The target was a tetratricopeptide repeat protein from Shewanella.

Target sequence: MNMIKSFVNTAHLYRLGHEAEASVALRQCIDEMEKNYPEVIKRPTFGQIISPMLQAQERQDWLALADYLEYELPQLF

Starting antibody Fv, with its heavy chain (HC) and light chain (LC) each numbered sequentially: VH: EVQLVESGGGLVQPGGSLRLSCAASGFTFLIYRMNWVRQAPGKGLEWVGEIKPEYKGYTTHYAESVKGRFTISRDDSKNSLYLQMNSLKTEDTAVYYCARNQGDLFPIPGTGYGMDPWGQGTTVTVSS VL: DIVMTQTPLSLSVTPGQPASISCKSSQSLVLSNGVTLLNWVLQKPGQSPQRLIYEATNRASGVPDRFSGSGSGTDFTLKISRVEAEDVGVYYCMQLYSLPTFGQGTKLEIK

In silico complex, binder last:
């Protein structure tokens, strides 16, 4: 599934220390979810994952952010 | 499609109260900062206030002209933004718009994307 | 609050001719990372405001390339290379460096 691959690729960019490139890819993932998967973004489980994921971004915890992208977000698909 | 729709405007006497709503659709409402902006008849745009998303603690900020009288809130489960207006004055007469702040989500690049989209507005008239 | 001053406040332009609007801020709008937090917003007659230019120079999606923004620091310019009838409306500059504030608006009319 294209979304799961996109999440994993973005996570790998964070793990490799390419945070600027990874942040652009993350925005693209969110944009695609809003466009192509509107029913997913309405689920309470999406909010339960996306909020702590963005808190990790705020504190620059790139490895926690990568874990959300690789292990938590894919479960919605 | 990304959409914002305001409602709840009307005629109210000075000193009265009114609650505006803004219904959001087509985007991940819960992660965005939201704004209220108003426009008095024949005048320019005036920012009223903002509310940050939950992951930033739902923090609010207000223009000095409305501080202490207006309260912004949101219900992420209903994709809705609210403006509670108390102690209304005739100078609060305006069209009220809600707007999504695009630039708050990702600091680099694109941090200054501005307000997009804007709703169609709802009219508040404060007169005797 | 950051004061935004627009000039002129009104323009009347022959179709096909250029237009230029100035916006000055009371302090720099440039973040430490180099990003300039200046927007241009257009409100067409009877419509809601719409985003036109962001980060001083970037056109929003769907904005024709006859619109261009320039400037940095405190002095900003919006240019329309060839004004068309659909460009009528009120143009606002807006800063996002602190609590948002708008310029007074510049009304563009066709003569």
């Amino acid at each position: 599934m294209n979304m799961i691959k996109s999440f994993v690729n973005t996570a790998h960019l964070y793990r490799l220390g390419h945070e600027a490139e990874a942040s652009v890819a993350l925005r693209q993932c969110i944009d695609e979810m809003e466009k192509n998967y509107p029913e997913v973004i309405k689920r309470p489980t999406f909010g339960q994952i996306i909020s702590p994921m963005l808190q990790a971004q705020e504190r620059q915890d790139w490895l926690a952010l990568a874990d959300y992208l690789e292990y938590e977000l894919p479960q919605l698909f | 499609e990304v959409q914002l729709v305001e409602s709840g405007g009307g005629l109210v006497q000075p000193g009265g109260s009114l609650r505006l709503s803004c219904a959001a659709s087509g985007f991940t409402f819960l992660i965005y900062r939201m704004n209220w902006v108003r426009q008095a008849p024949g005048k320019g745009l005036e920012w009223v206030g903002e509310i940050k998303p939950e992951y930033k603690g739902y923090t609010t900020h207000y223009a000095e002209s409305v501080k202490g009288r207006f309260t912004i809130s949101r219900d992420d489960s209903k994709n809705s933004l609210y403006l509670q207006m108390n102690s209304l004055k005739t100078e609060d007469t305006a069209v009220y718009y809600c707007a999504r702040n695009q630039g708050d989500l990702f600091p680099i690049p694109g941090t200054g994307y501005g307000m997009d989209p804007w709703g169609q507005g709802t009219t508040v008239t404060v007169s005797s | 609050d950051i004061v935004m001053t627009q000039t002129p406040l009104s323009l009347s332009v022959t179709p096909g001719q250029p237009a230029s609007i100035s916006c000055k801020s009371s302090q720099s709008l440039v973040l430490s990372n180099g990003v300039t937090l200046l927007n241009w917003v257009l409100q067409k007659p009877g419509q809601s405001p719409q985003r036109l230019i962001y980060e001083a120079t970037n056109r929003a999606s769907g904005v024709p390339d006859r619109f261009s923004g320039s400037g940095s620091g405190t002095d900003f310019t919006l240019k329309i290379s060839r004004v068309e009838a659909e460009d009528v409306g009120v143009y606002y500059c807006m800063q996002l460096y602190s609590l948002p504030t708008f310029g007074q608006g510049t009304k563009l009319e066709i003569k």

All structures and effects described here were computed, and none was measured.

## Variant 1: HC Phe27Val, Pro109Ala and Tyr113Phe

Our model suggested that HC Phe27Val, Pro109Ala and Tyr113Phe together hindered recognition of the target. In the starting design, which served as the first template, HC Phe27 grazed target Glu34 and Ile41, HC Pro109 had no lasting contact, and HC Tyr113 lay against target Arg27. The variant could not be placed reliably on the target, so its contacts offered no explanation, and no single mutation could be blamed. The template was retained.

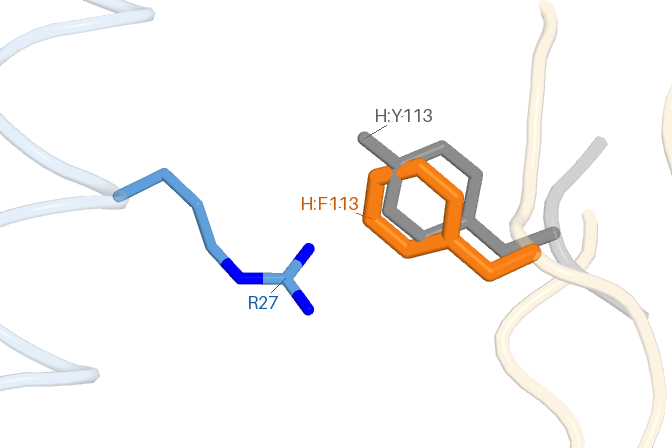
HC Tyr113Phe near target Arg27, overlaid on the template's pose, with the old side chain gray, the new one orange and the target residue blue. Here and below, any dashes link polar atoms that lie close in one sampled model; some don't hold up in repeat predictions, and the text doesn't count them.

## Variant 2: HC Phe106Ile, Thr111Tyr and Tyr113Leu

For predicted binding, the combination of HC Phe106Ile, Thr111Tyr and Tyr113Leu in CDR-H3 was highly beneficial. HC Phe106 had rested on target Arg27 and Ile30, whereas isoleucine fitted against the helical residues Ser23, Leu26 and Arg27. HC Tyr111 reached target Arg27, where threonine had made no regular contact, while HC Leu113 largely withdrew from it. HC Lys56 also gained packing against its salt-bridge partner, target Glu58.

A branched aliphatic side chain may have suited the helix surface, with the new aromatic ring covering the arginine, but the individual contributions could not be separated. This variant became the template.

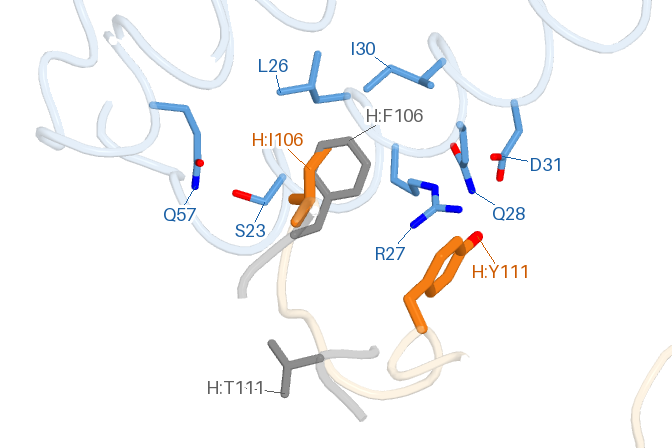
HC Phe106Ile and Thr111Tyr with target residues including Ser23, Leu26, Arg27 and Ile30.

## Variant 3: HC Ile106Ala

Here HC Ile106Ala was examined, and predicted binding was greatly diminished. Alanine kept none of isoleucine's contacts with target Ser23, Leu26 and Arg27. Elsewhere, HC Gln102 gained a backbone hydrogen bond to target Arg27, and HC Tyr55 lost contact with target Ser51. A lone methyl group was probably too short to cover this patch of helix. The template kept isoleucine.

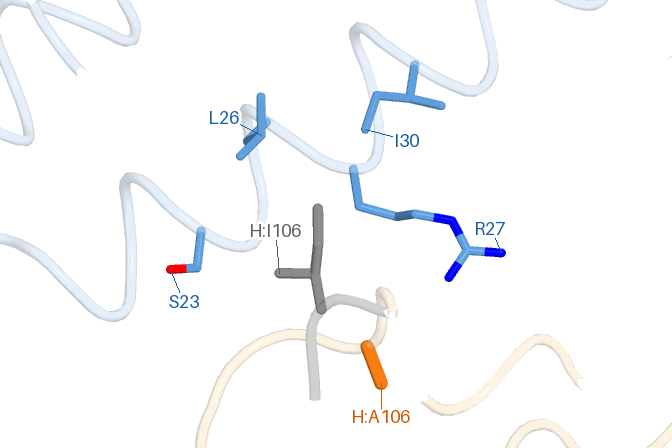
HC Ile106Ala with target Ser23, Leu26, Arg27 and Ile30.

## Variant 4: HC Arg33Thr

HC Arg33Thr was evaluated next, and this binder was predicted to bind much more strongly than the template. Neither residue at this CDR-H1 position touched the target consistently, so direct contacts did not explain the gain. Removing a long, charged side chain might have helped the neighboring loops settle, although this remained conjecture. The mutation was carried forward.

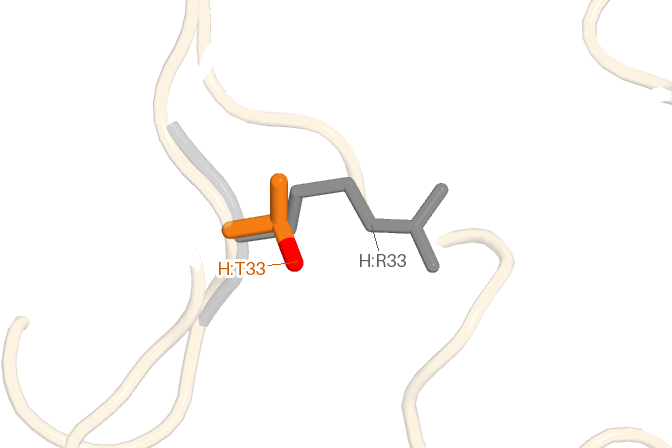
HC Arg33Thr, with no target residue near enough to be drawn.

## Variant 5: HC Tyr55Ser, Gln102Asp and Leu105Tyr

Introducing HC Tyr55Ser, Gln102Asp and Leu105Tyr gave a steep decline in computed binding. In CDR-H2, HC Tyr55 had spanned target Ser51, Leu54, Gln55 and Glu58, but serine reached only the middle two. In CDR-H3, HC Asp102 replaced a hydrogen bond to target Arg27 with a salt bridge. HC Tyr105 kept leucine's packing against target Arg27 and Ile30 and added a hydrogen bond to the arginine, but lost Leu54.

HC Leu30 also gained contact with target Ile50, and HC Glu54 a hydrogen bond to target Ser51. The lost packing may have outweighed all these additions, though the mutations were not tested singly. None was kept.

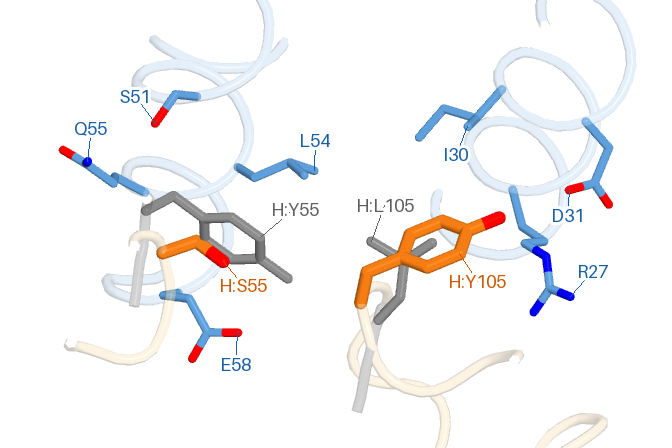
HC Leu105Tyr and Tyr55Ser with target residues including Arg27, Ile30, Leu54 and Gln55.

## Variant 6: HC Thr28Tyr

With HC Thr28Tyr, the modelled affinity was neither raised nor lowered appreciably relative to the template. Threonine, in CDR-H1, had packed against target Glu34 and Phe46 and formed two hydrogen bonds to the glutamate. Tyrosine kept the packing and the backbone bond, lost the other bond, and extended to target Ile41 and Ile50. HC Leu30 meanwhile parted from target Gly47. Gains and losses apparently cancelled, and the template stood.

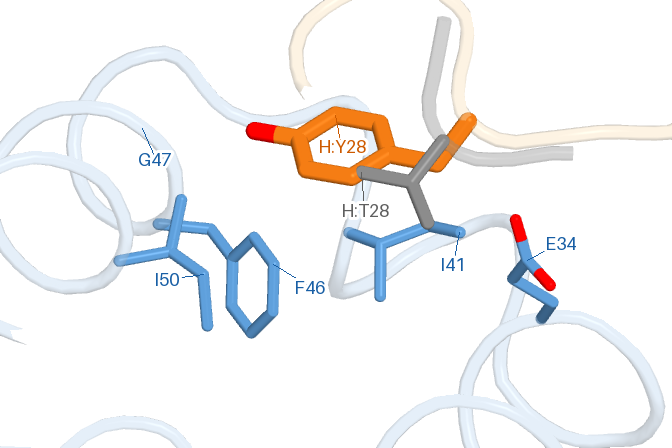
HC Thr28Tyr with target Glu34, Ile41, Phe46, Gly47 and Ile50.

## Variant 7: HC Glu54Asp

Our model suggested that HC Glu54Asp had essentially no effect on recognition of the target. Both acidic residues merely brushed target Ser51 from CDR-H2. Shortening a peripheral side chain by one methylene group, while conserving its charge, presumably disturbed little. The template kept glutamate.

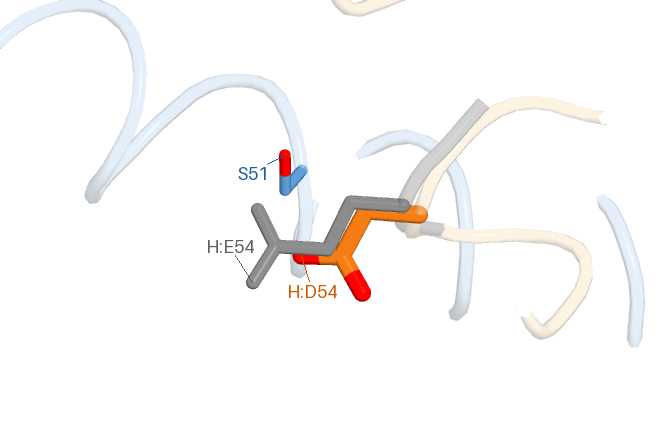
HC Glu54Asp with target Ser51.

## Variant 8: HC Ile106Asp

For predicted binding, HC Ile106Asp was severely detrimental. In the current template, isoleucine lay against target Ser23, Leu26, Arg27 and Leu54, whereas aspartate only skimmed Gln57. Target Arg27 also lost its hydrogen bond with HC Gln102 and its packing with HC Tyr111, and HC Ile108 left target Val24. The cost of burying a carboxylate beside leucines probably exceeded any attraction to the arginine. The mutation was discarded.

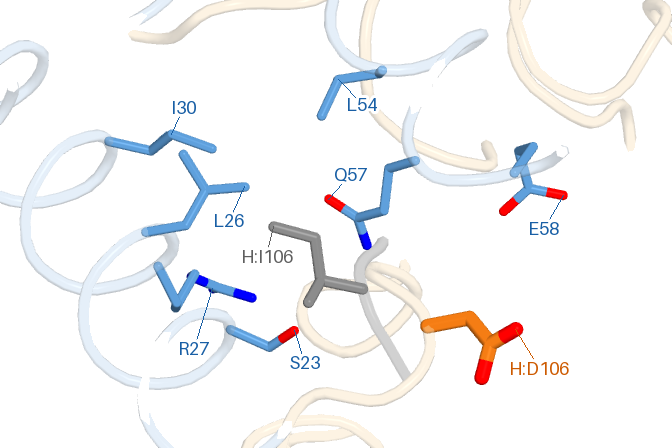
HC Ile106Asp with target residues including Ser23, Leu26, Arg27, Leu54 and Gln57.

## Variant 9: HC Tyr111Ile

When HC Tyr111Ile was examined, computed binding was diminished. Tyrosine had rested against target Arg27, but isoleucine found no stable partner. The hydrogen bond from HC Gln102 to that arginine disappeared, and HC Pro109 replaced HC Ile108 against target Val24. A flat aromatic ring can lie along an arginine side chain, a role that the shorter, branched residue seemed unable to fill. Tyrosine stayed in the template.

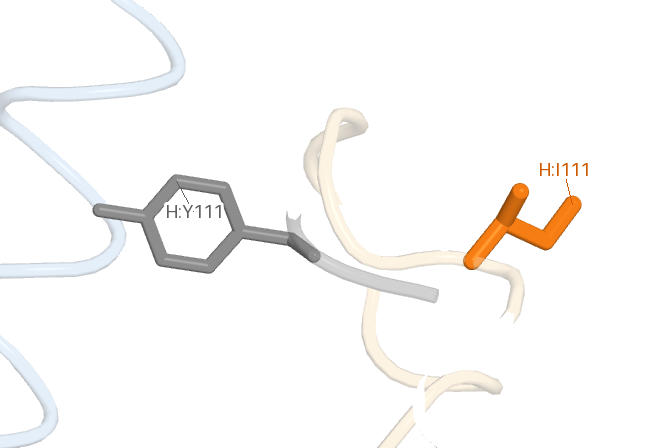
HC Tyr111Ile, with the template overlaid on the variant's pose and no target residue close enough to draw.

## Variant 10: HC Ile106Pro

On evaluation, the HC Ile106Pro variant was predicted to bind much more weakly than the template. Proline met target Gln57 in place of Ser23, Leu26, Arg27 and Leu54, and HC Gln102 lost its hydrogen bond to target Arg27. Nonpolar character alone was evidently insufficient: proline has little reach, and its ring may also have constrained the loop unfavorably. The template was unchanged.

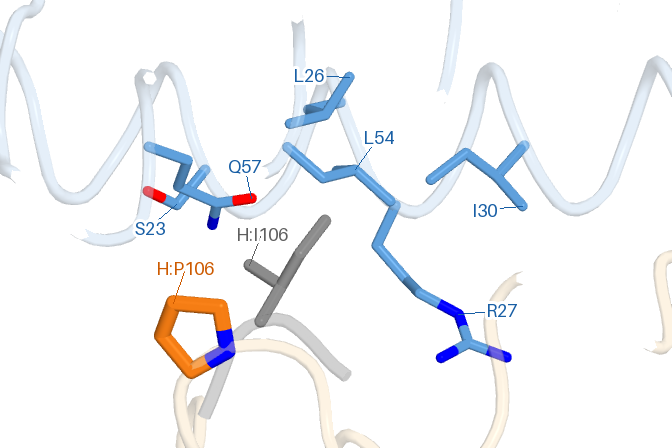
HC Ile106Pro with target residues including Ser23, Leu26, Arg27, Leu54 and Gln57.

## Variant 11: HC Ile108Arg

Introducing HC Ile108Arg into CDR-H3 produced a decline in predicted binding. Isoleucine had sat against target Ser23 and Val24, with which arginine made only glancing contact. HC Pro109 gained contact with the valine, but HC Tyr111 came away from target Arg27. A flexible, positive side chain was probably a poor match for a small, partly nonpolar patch near another arginine. The mutation was not kept.

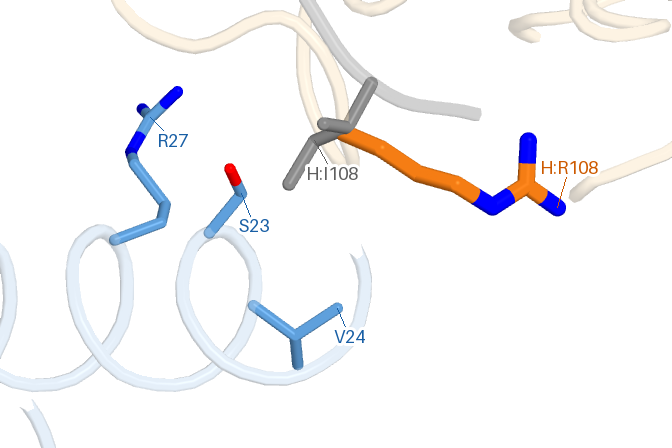
HC Ile108Arg with target Ser23, Val24 and Arg27.

## Variant 12: HC Tyr55Met

In the case of HC Tyr55Met, the modelled affinity was sharply lowered relative to the template. Methionine preserved contact with target Leu54 and Gln55 but gave up Ser51 and Glu58, as serine had in variant 5. HC Leu105 also lost target Leu54. The broad tyrosine ring appeared to bridge two turns of helix in a way that neither replacement could, and it was retained.

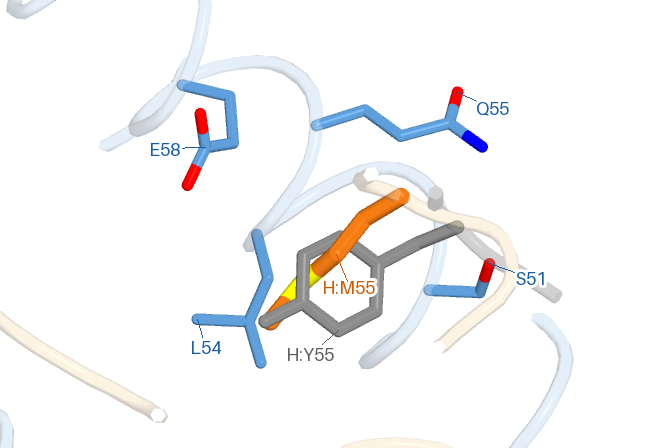
HC Tyr55Met with target Ser51, Leu54, Gln55 and Glu58.

## Variant 13: HC Phe29Ile

Our model suggested that HC Phe29Ile left recognition of the target about the same. Neither residue engaged the target steadily, but their CDR-H1 neighbors changed partners. HC Thr28 lost its packing and both hydrogen bonds with target Glu34 while gaining Ile41, and HC Leu30 gained target Phe46. The new nonpolar contacts may have compensated for the polar ones. The template kept phenylalanine.

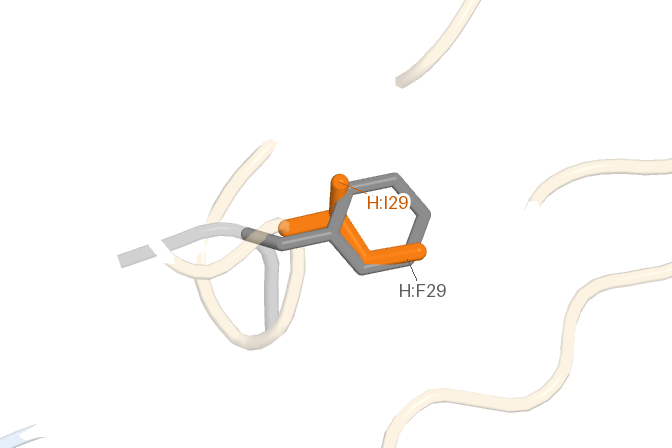
HC Phe29Ile, with no target residue near enough to be shown.

## Variant 14: HC Leu105Gln

For computed binding, HC Leu105Gln was strongly detrimental. Leucine had nestled among target Arg27, Ile30 and Leu54, whereas glutamine held no persistent contact. HC Gln102 and Tyr111 also lost their interactions with target Arg27. Glutamine is similar in size to leucine, so its polar amide was the likely mismatch with this largely hydrophobic surface. Leucine was retained.

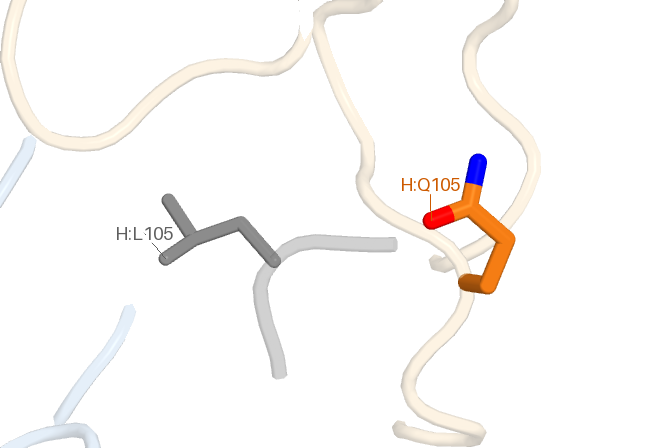
HC Leu105Gln, with the template superimposed on the variant's pose and no target residue close enough to draw.

## Variant 15: HC Thr28Ala

Here HC Thr28Ala was examined, and predicted binding was enhanced. Alanine gave up threonine's side-chain hydrogen bond to target Glu34 but kept the backbone bond and the packing against Glu34 and Phe46. It also reached target Ile41, while HC Leu30 gained Phe46. The small residue may have let the loop sit more snugly, since, unlike tyrosine, it preserved the contact between HC Leu30 and target Gly47. The mutation was carried forward.

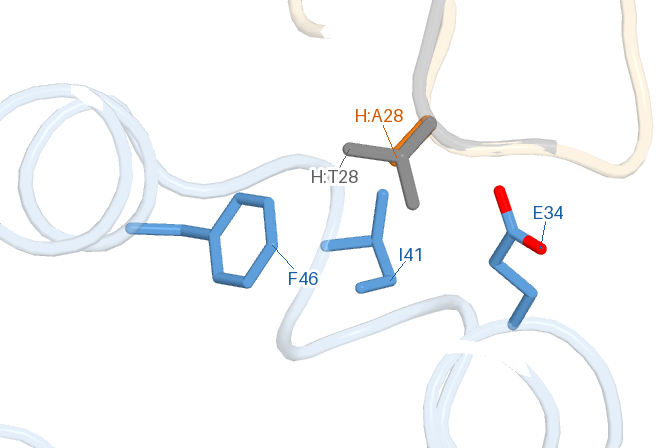
HC Thr28Ala with target Glu34, Ile41 and Phe46.

## The resulting design

Variant 15 was the best overall, combining HC Thr28Ala, Arg33Thr, Phe106Ile, Thr111Tyr and Tyr113Leu. It was predicted to bind far better than the starting design, and its interface was modelled with confidence.

Final sequence: VH: EVQLVESGGGLVQPGGSLRLSCAASGFAFLIYTMNWVRQAPGKGLEWVGEIKPEYKGYTTHYAESVKGRFTISRDDSKNSLYLQMNSLKTEDTAVYYCARNQGDLIPIPGYGLGMDPWGQGTTVTVSS VL: DIVMTQTPLSLSVTPGQPASISCKSSQSLVLSNGVTLLNWVLQKPGQSPQRLIYEATNRASGVPDRFSGSGSGTDFTLKISRVEAEDVGVYYCMQLYSLPTFGQGTKLEIK

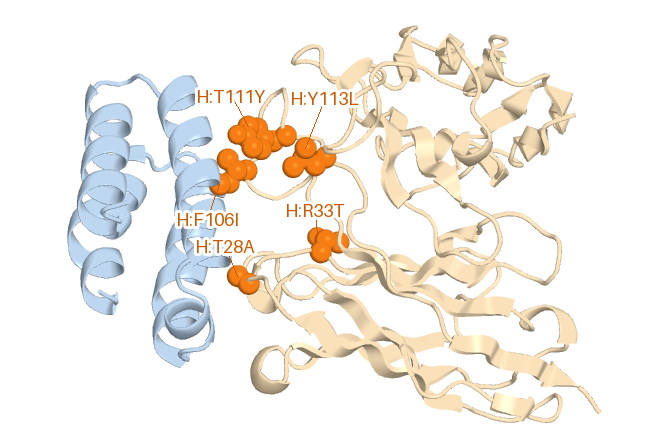
The whole final complex, with the target pale blue, the binder pale orange and side chains that differ from the start shown as orange spheres.

## What the predictions favored

The HC loops carried the modelled interface. In CDR-H3, the predictions favored branched hydrophobic residues, HC Leu105, Ile106 and Ile108, over target Ser23, Val24, Leu26, Arg27 and Leu54. Target Arg27 was further held by the aromatic HC Tyr111 and a hydrogen bond from HC Gln102. In CDR-H2, they favored the ring of HC Tyr55 along the target helix from Ser51 to Glu58, beside the salt bridge from HC Lys56.

In CDR-H1, a small residue with a backbone hydrogen bond to target Glu34 did best at HC position 28, and threonine was much preferred to arginine at HC position 33. HC Leu30, Ile31 and Tyr32 also made contacts but were never varied. The changes to avoid, according to the predictions, were alanine, aspartate or proline at HC 106, a polar amide at HC 105, positive charge at HC 108, and loss of the aromatic ring at HC 55 or 111.